Interviewer: The target is a YwqK family antitoxin from a Eubacteriales toxin-antitoxin system.

Target sequence: MQNKLLDRDFILSNGIDYDELEVDYDRFGDKEFILCEGKEKFFSGITYSLFPNGNIEFYAFFREGFKEGEFVQFYEDNKIKCIQNMRRGRTYGIRRMFYKDGTKKLEARYEYGVCLTLKEWDEEGNLIKNKSEPTEDDIKLRNSQEKCYKNIIERELYGSK

Starting minibinder: MSELEEQIKFLKEQIKYYKENKEEGFENIEILENKSKSPEYSEEDSKEVSDSAKDIRKYLEES

Here is the predicted structure of the unmutated complex.
């Protein structure tokens, strides 16, 4: 496994508590924009949340108000619960989940938020679900999301939000 | 949040794109509706997708 996780001291020193950030929503009330400085600026940087016991619940990287880069979730005892990467709010790449005892639970490949392949194991290590390839509908959704993503990037290059 | 819920949310987030590309929007909605009918999804997930689809379709059909 190639991921190097941030440690607690780095997260606390360089990140902002998620509860201190501000939230705004789109016209349907569903999309979350993460803002700072009195809603004058989209947030870029690291944010985190803590369990009541002070351990990290999650940390995430943000760029211009959306998750971009690592998003890591933990159990209350600092064991890893989920590791994934985000591209403008959408899971992209490999997503891994683990049970509380550290054994693997799920490994899936995403592109633009669409699950293309997936393996899931029970707590005894038996493979209980195996999606070895995307369906035709998965590919259609994935391609639509890719087009939308590129359109969003083009609109942002023209300076309009 | 299930993949279906996230994909509905993304359609809403991208609504300007789909307003300009209505056929693609309608096709994606139909795909999500069909996926929600699979036995692996609850009646609650299917209803949530159906309700959201109505809202999105109404918006896309407006001039």
């Amino acid at each position: 496994m190639q991921n190097k996780l941030l440690d607690r001291d780095f997260i606390l020193s360089n990140g902002i508590d998620y509860d201190e950030l501000e939230v705004d929503y789109d016209r349907f009330g569903d999309k979350e924009f993460i803002l700072c400085e009195g809603k004058e600026k989209f947030f870029s940087g690291i944010t985190y949340s803590l369990f009541p016991n002070g351990n990290i619940e999650f940390y995430a990287f943000f760029r211009e108000g959306f998750k971009e880069g690592e998003f890591v979730q933990f159990y209350e005892d600092n064991k890893i619960k989920c590791i994934q990467n985000m591209r403008r709010g959408r899971t992209y790449g490999i997503r891994r989940m683990f049970y509380k005892d550290g054994t693997k639970k799920l490994e899936a490949r995403y592109e633009y938020g669409v699950c293309l392949t997936l393996k899931e194991w029970d707590e005894e290590g038996n493979l209980i679900k195996n999606k070895s390839e995307p369906t035709e509908d998965d590919i259609k959704l994935r391609n639509s999301q890719e087009k939308c993503y590129k359109n969003i990037i083009e609109r942002e290059l023209y300076g309009s939000k | 949040m299930s993949e279906l819920e996230e994909q509905i949310k993304f359609l809403k987030e991208q609504i300007k794109y789909y307003k300009e590309n209505k056929e693609e929007g309608f096709e994606n909605i139909e795909i999500l509706e069909n996926k929600s009918k699979s036995p692996e999804y609850s009646e609650e997930d299917s209803k949530e997708v159906s309700d959201s689809a109505k809202d999105i379709r109404k918006y896309l059909e407006e001039s």

Designer: All structures and binding effects here are predicted by a model, not measured in experiments.

Interviewer: What comes of mutating the binder's tyrosine 18 to arginine and tyrosine 59 to isoleucine?

Designer: Tyr18 touches the target's Ser144 and Cys148, and Tyr59 its Arg27 and Phe28. Predicted binding is far weaker than for the starting design. No reliable pose emerges, so contacts cannot explain why.

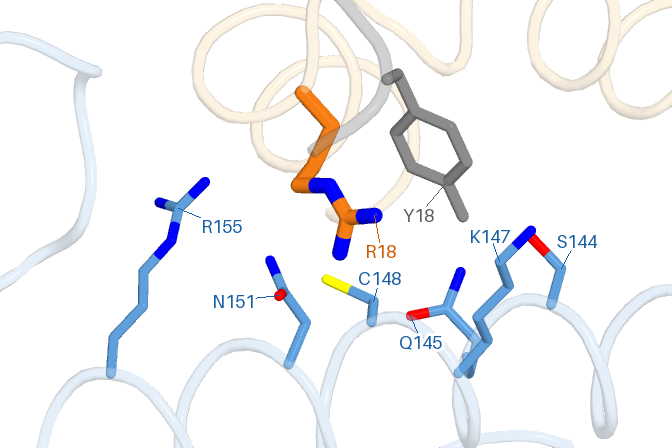
Tyrosine 18 to arginine near target Ser144 and Cys148, with the old side chain gray, the new one orange and target residues blue. In every panel, a dashed line is a polar contact in that particular model; the description keeps to bonds found in a majority of the models.

Interviewer: How about glutamate 3 to leucine, glutamine 7 to methionine, leucine 32 to isoleucine and tyrosine 59 to phenylalanine?

Designer: On the target, Glu3 hydrogen-bonds to Cys115, Gln7 to Gly113 and Gln145, and Tyr59 to Arg27, while Leu32 touches Leu141. This design underperforms badly in silico. Its placement is uncertain, though losing three hydrogen-bonding side chains may matter.

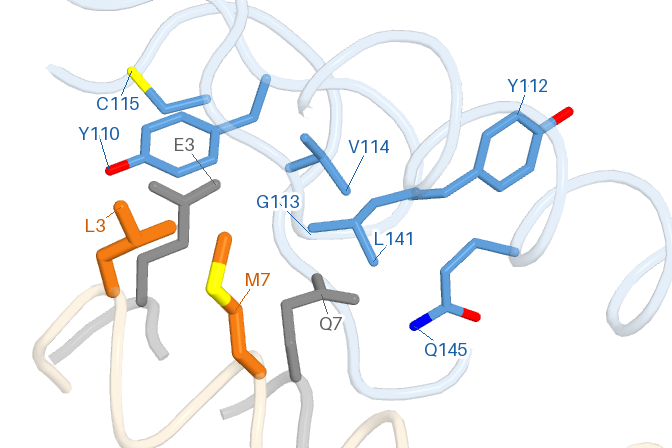
Glutamate 3 to leucine and glutamine 7 to methionine, near target Gly113, Cys115 and Gln145.

Interviewer: And glutamine 7 to phenylalanine with leucine 32 to isoleucine?

Designer: Gln7 bonds to the target's Gly113 backbone and Gln145, and Leu32 meets its Leu141. Predicted binding is much weaker. Phe7 rests against target Val114 and Leu141, while Ile32 has no lasting contact. The ring's packing apparently cannot replace what the pair gives up.

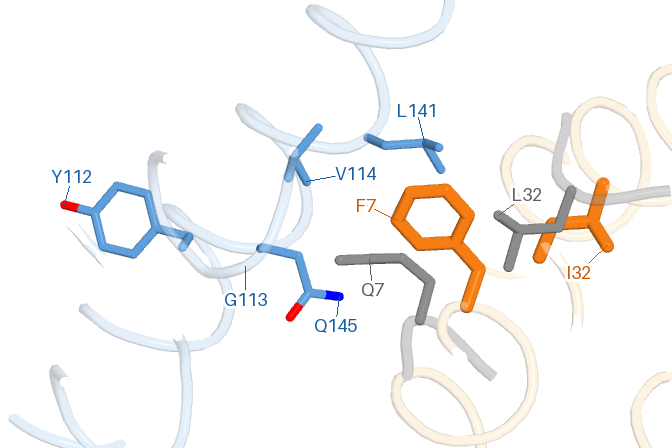
Glutamine 7 to phenylalanine and leucine 32 to isoleucine, near target Val114 and Leu141.

Interviewer: What about isoleucine 15 to arginine and serine 46 to lysine?

Designer: Ile15 lies against target Phe28, and Ser46 has no regular partner. The pair outperforms the start in silico and becomes the best design so far. Arg15 keeps the Phe28 contact and adds a salt bridge to target Asp26, while Lys46 stays unengaged. Arginine probably suits this patch because its long stem can pack while its tip reaches an acid, though it is not tested alone.

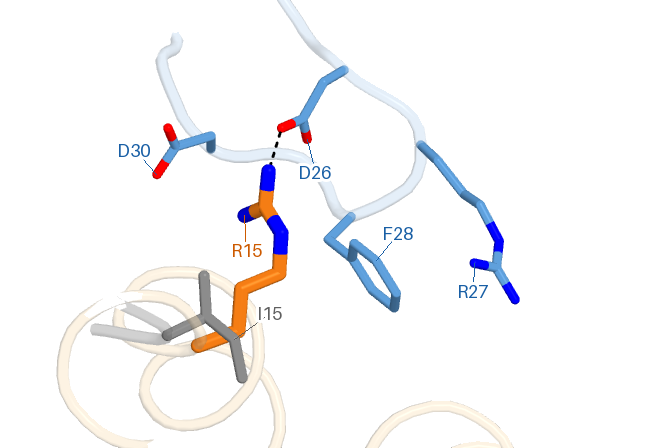
Isoleucine 15 to arginine, near target Asp26 and Phe28.

Interviewer: Building on that, what do glutamate 3 to isoleucine and asparagine 28 to leucine do?

Designer: Glu3 hydrogen-bonds to the target's Cys115 backbone, and Asn28 to its Ser144. Predicted binding becomes far weaker. Ile3 still touches Cys115, and Leu28 touches target Leu141 and Ser144, but both hydrogen bonds disappear, which is the likely cost.

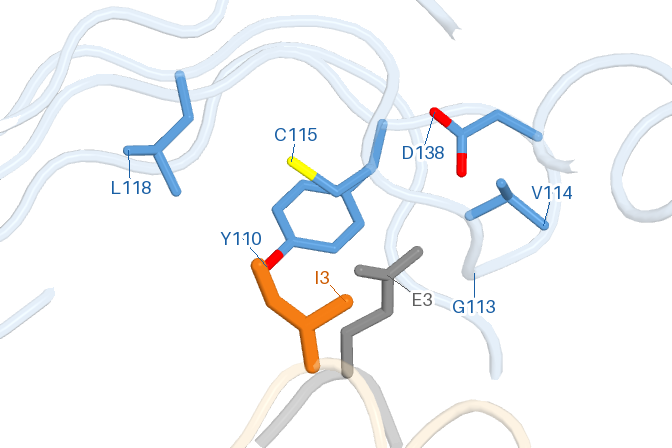
Glutamate 3 to isoleucine, near target Val114 and Cys115.

Interviewer: Suppose the mutations are glutamate 24 to lysine and glutamate 27 to asparagine?

Designer: These second-helix acids pair with target Lys147 and Lys140, respectively. The design underperforms by a wide margin in silico. It has no dependable pose, but reversing one charge and removing another plausibly spoils the match to those lysines.

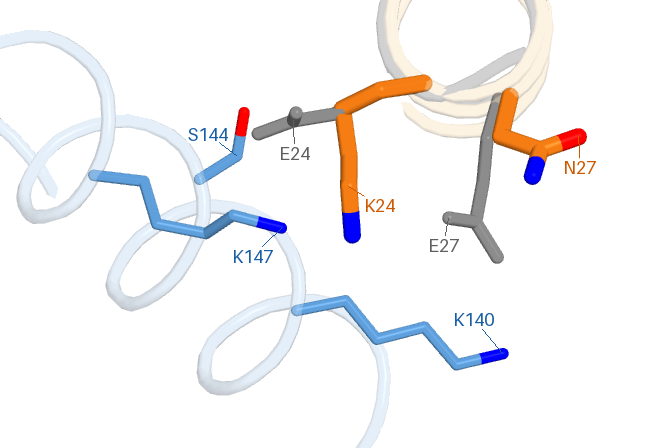
Glutamate 24 to lysine and glutamate 27 to asparagine, overlaid on the earlier pose near target Lys140 and Lys147.

Interviewer: What follows from lysine 12 to leucine, glutamate 13 to arginine, arginine 15 to asparagine and tyrosine 18 to asparagine?

Designer: Lys12 and Arg15 touch target Phe28. Glu13 pairs with the target's Arg90, Arg15 with its Asp26, and Tyr18 bonds to its Ser144. Much weaker predicted binding follows. The binder shifts, and Arg13 pairs with target Asp30, but the other three make little contact. One new bridge seems too little compensation.

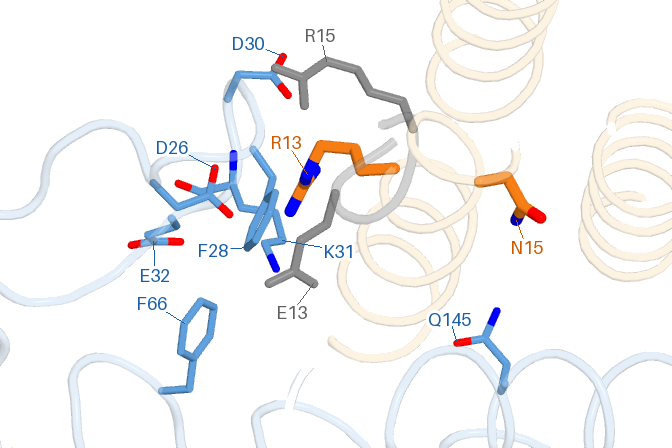
Glutamate 13 to arginine and arginine 15 to asparagine, near target Asp26, Phe28 and Asp30.

Interviewer: And glutamine 14 to aspartate with asparagine 28 to tyrosine?

Designer: Gln14 touches target Cys148, and Asn28 meets target Leu141 and Ser144. Predicted binding is stronger, making this the best design so far. Asp14 keeps Cys148 and gains a salt bridge to target Arg90. Tyr28 spreads across the target's Leu141, Ser144 and Gln145, hydrogen-bonding to the last. Either gain may help offset binder Glu3 losing target Val114 and Cys115.

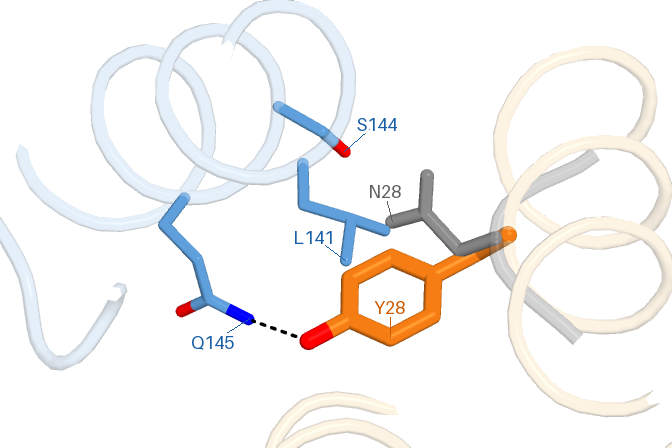
Asparagine 28 to tyrosine, near target Leu141, Ser144 and Gln145.

Interviewer: From there, how do aspartate 55 to glutamate and serine 63 to asparagine fare?

Designer: Neither original residue consistently touches the target. Predicted binding is essentially unchanged, so the pair is not kept. Glu55 reaches target Phe28, apparently to little effect, and Asn63 stays free.

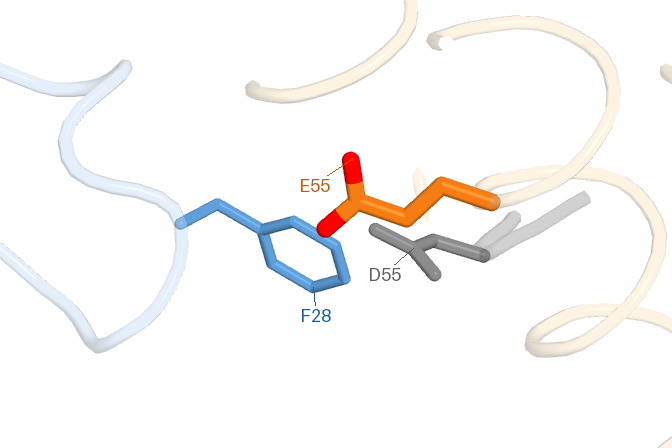
Aspartate 55 to glutamate, near target Phe28.

Interviewer: What about tyrosine 17 to threonine and lysine 35 to phenylalanine?

Designer: Tyr17 covers the target's Lys147, Cys148 and Asn151, while Lys35 pairs with its Asp138. In silico, the design greatly underperforms. Thr17 touches target Cys148 and Ile152 and bonds to Arg155, and Phe35 meets target Asp137 and Leu141. Losing the Asp138 bridge, along with binder Glu27's bridge to target Lys140, may outweigh these gains.

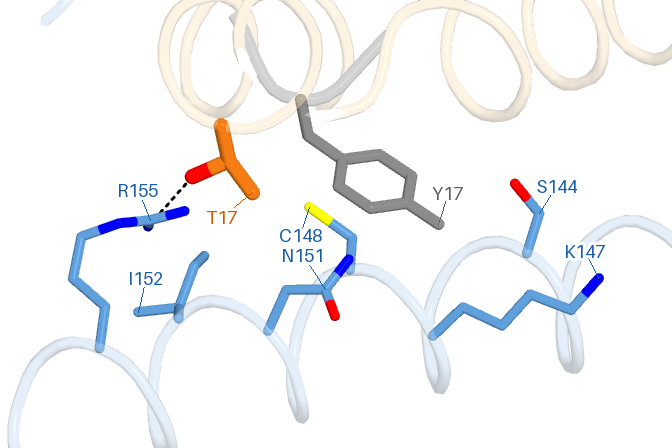
Tyrosine 17 to threonine, near target Cys148, Ile152 and Arg155.

Interviewer: And tyrosine 17 to arginine with lysine 35 to valine?

Designer: The same ring packing and bridge to target Asp138 are at stake. Predicted binding is again far weaker, and no trustworthy pose results. At least one original residue probably matters, but both designs change them together.

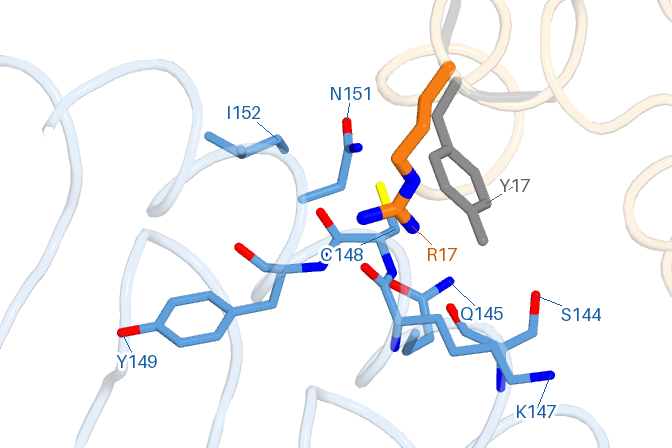
Tyrosine 17 to arginine, overlaid on the earlier pose near target Lys147, Cys148 and Asn151.

Interviewer: What happens with glutamate 13 to alanine, aspartate 14 to glutamate, glutamate 20 to tyrosine and glutamate 24 to aspartate?

Designer: Glu13 and Asp14 pair with the target's Arg90, Glu20 grazes its Arg155, and Glu24 pairs with its Lys147. This combination underperforms in silico. Glu14 bridges target Arg88 and Arg90, but Ala13 and Tyr20 lack stable contacts, and the shorter Asp24 scarcely reaches Lys147. The lost bridges likely dominate.

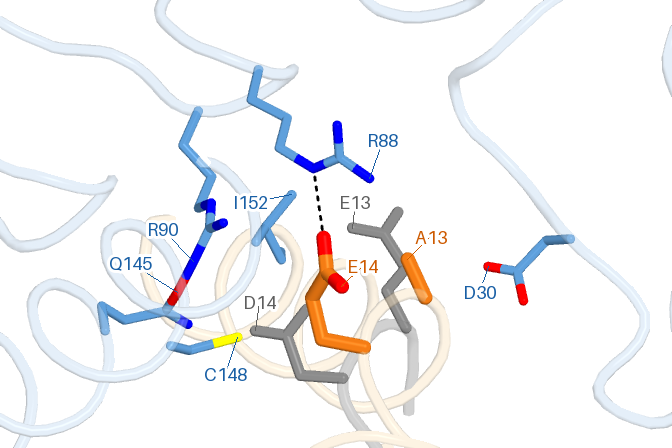
Aspartate 14 to glutamate and glutamate 13 to alanine, near target Arg88 and Arg90.

Interviewer: How about glutamate 3 to glutamine and aspartate 14 to tryptophan?

Designer: Glu3 now bonds to target Tyr110, and Asp14 contacts target Arg90 and Cys148. Predicted binding comes out much weaker. Gln3 touches the target's Cys115, and Trp14 its Arg90, Cys148, Tyr149 and Ile152. Broader packing seems a poor substitute for the salt bridge, although Gln3 may share the blame.

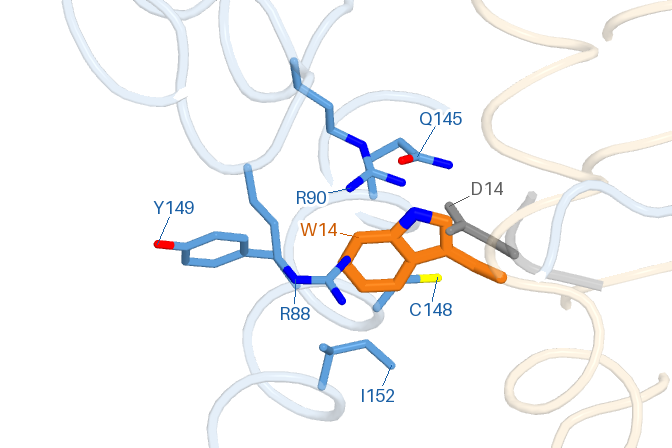
Aspartate 14 to tryptophan, near target Arg90, Cys148, Tyr149 and Ile152.

Interviewer: And aspartate 14 to asparagine with arginine 15 to serine?

Designer: Asp14 pairs with target Arg90, and Arg15 with target Asp26 and Asp30. The design underperforms in silico. Asn14 retains target Cys148, and Ser15 touches target Phe28 and bonds to its backbone. With packing preserved and salt bridges gone, charge is the likely difference.

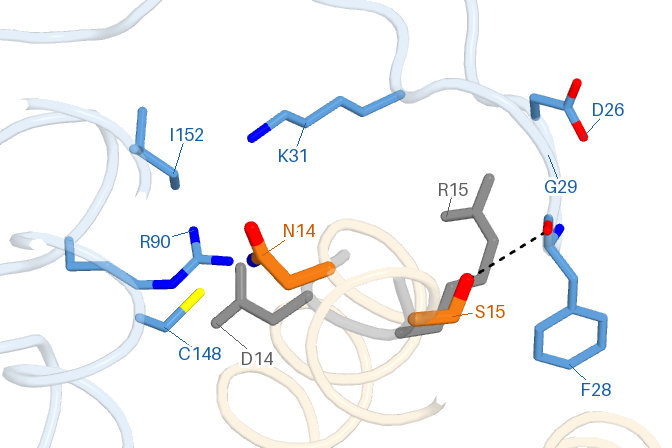
Aspartate 14 to asparagine and arginine 15 to serine, near target Phe28, Arg90 and Cys148.

Interviewer: What of arginine 15 to valine, tyrosine 18 to leucine, glutamate 40 to aspartate and valine 49 to phenylalanine?

Designer: Arg15 holds those same target acids, and Tyr18 bonds to target Ser144. The other two have no consistent partners. Predicted binding is far weaker. The binder cannot be placed reliably, so blaming the lost polar groups is tentative.

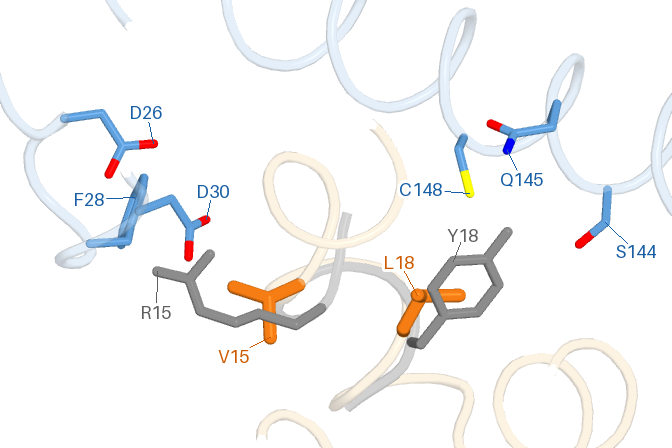
Arginine 15 to valine and tyrosine 18 to leucine, near target Asp26, Asp30 and Ser144.

Interviewer: What comes of glutamate 3 to tyrosine, lysine 16 to alanine, aspartate 55 to glutamate and glutamate 61 to lysine?

Designer: Only Glu3 has a steady contact, with target Tyr110. This outperforms the best design so far in silico, and all four mutations carry forward. Tyr3 lies against target Tyr110 and Cys115 and bonds to the Cys115 backbone, while binder Glu24 regains a bond to target Ser144. The other three new residues stay unengaged, so tyrosine's ring and hydroxyl are a plausible but unisolated cause.

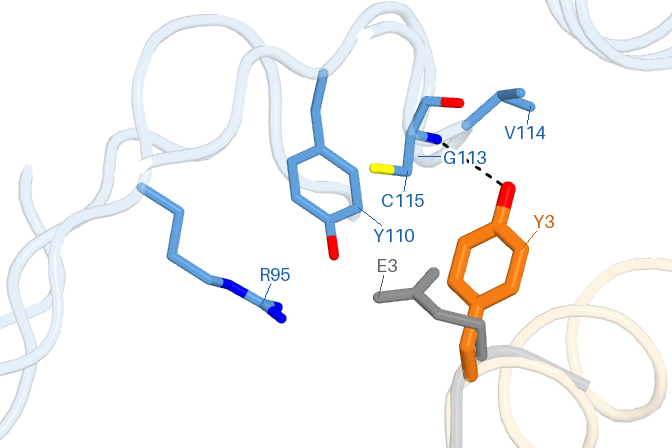
Glutamate 3 to tyrosine, near target Tyr110 and Cys115.

Interviewer: And glutamate 6 to tyrosine with phenylalanine 10 to arginine?

Designer: Glu6 pairs with the target's Arg95, and Phe10 rests on its Arg90 and Gly113. Predicted binding is weaker. Tyr6 trades its bridge for contact with Gly113, Arg10 puts positive charge beside Arg90, and binder Glu13 loses its bridge there. Repulsion and lost pairing probably both contribute.

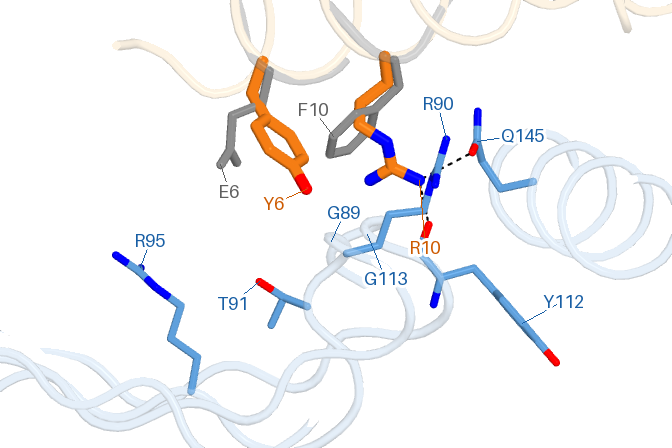
Phenylalanine 10 to arginine and glutamate 6 to tyrosine, near target Arg90, Arg95 and Gly113.

Interviewer: Which design is best overall?

Designer: The one carrying Tyr3, Asp14, Arg15, Ala16, Tyr28, Lys46, Glu55 and Lys61. Its interface is confidently modelled, and its predicted binding is far stronger than the start's.

Final sequence: MSYLEEQIKFLKEDRAYYKENKEEGFEYIEILENKSKSPEYSEEDKKEVSDSAKEIRKYLKES

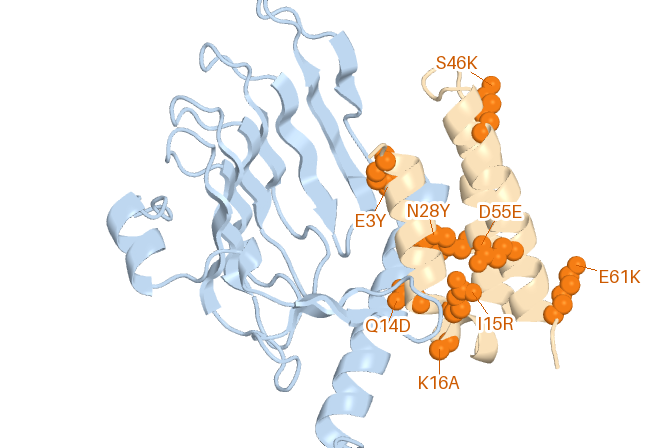
The final complex, with the target pale blue, the binder pale orange and side chains that differ from the start as orange spheres.

Interviewer: So what does this target want from a binder?

Designer: The predictions favor matched charges, though mutations always come in groups, so individual roles are inferred. Binder acids belong at 6 facing target Arg95, at 13 and 14 facing Arg90, and at 24 and 27 facing Lys147 and Lys140. Binder Arg15 suits the target's Phe28 and neighboring acids, and Lys35 suits its Asp138.

They also favor tyrosines that both pack and hydrogen-bond, at binder position 3 beside target Tyr110 and Cys115, and at 28 beside Leu141 and Gln145. The binder's Gln7 and Tyr18 supply further hydrogen bonds, while Phe10, Tyr17 and Ile31 supply packing. The predictions argue against placing positive charge beside the target's basic residues, trading salt bridges for bulk, or replacing hydrogen-bonding side chains with purely hydrophobic ones.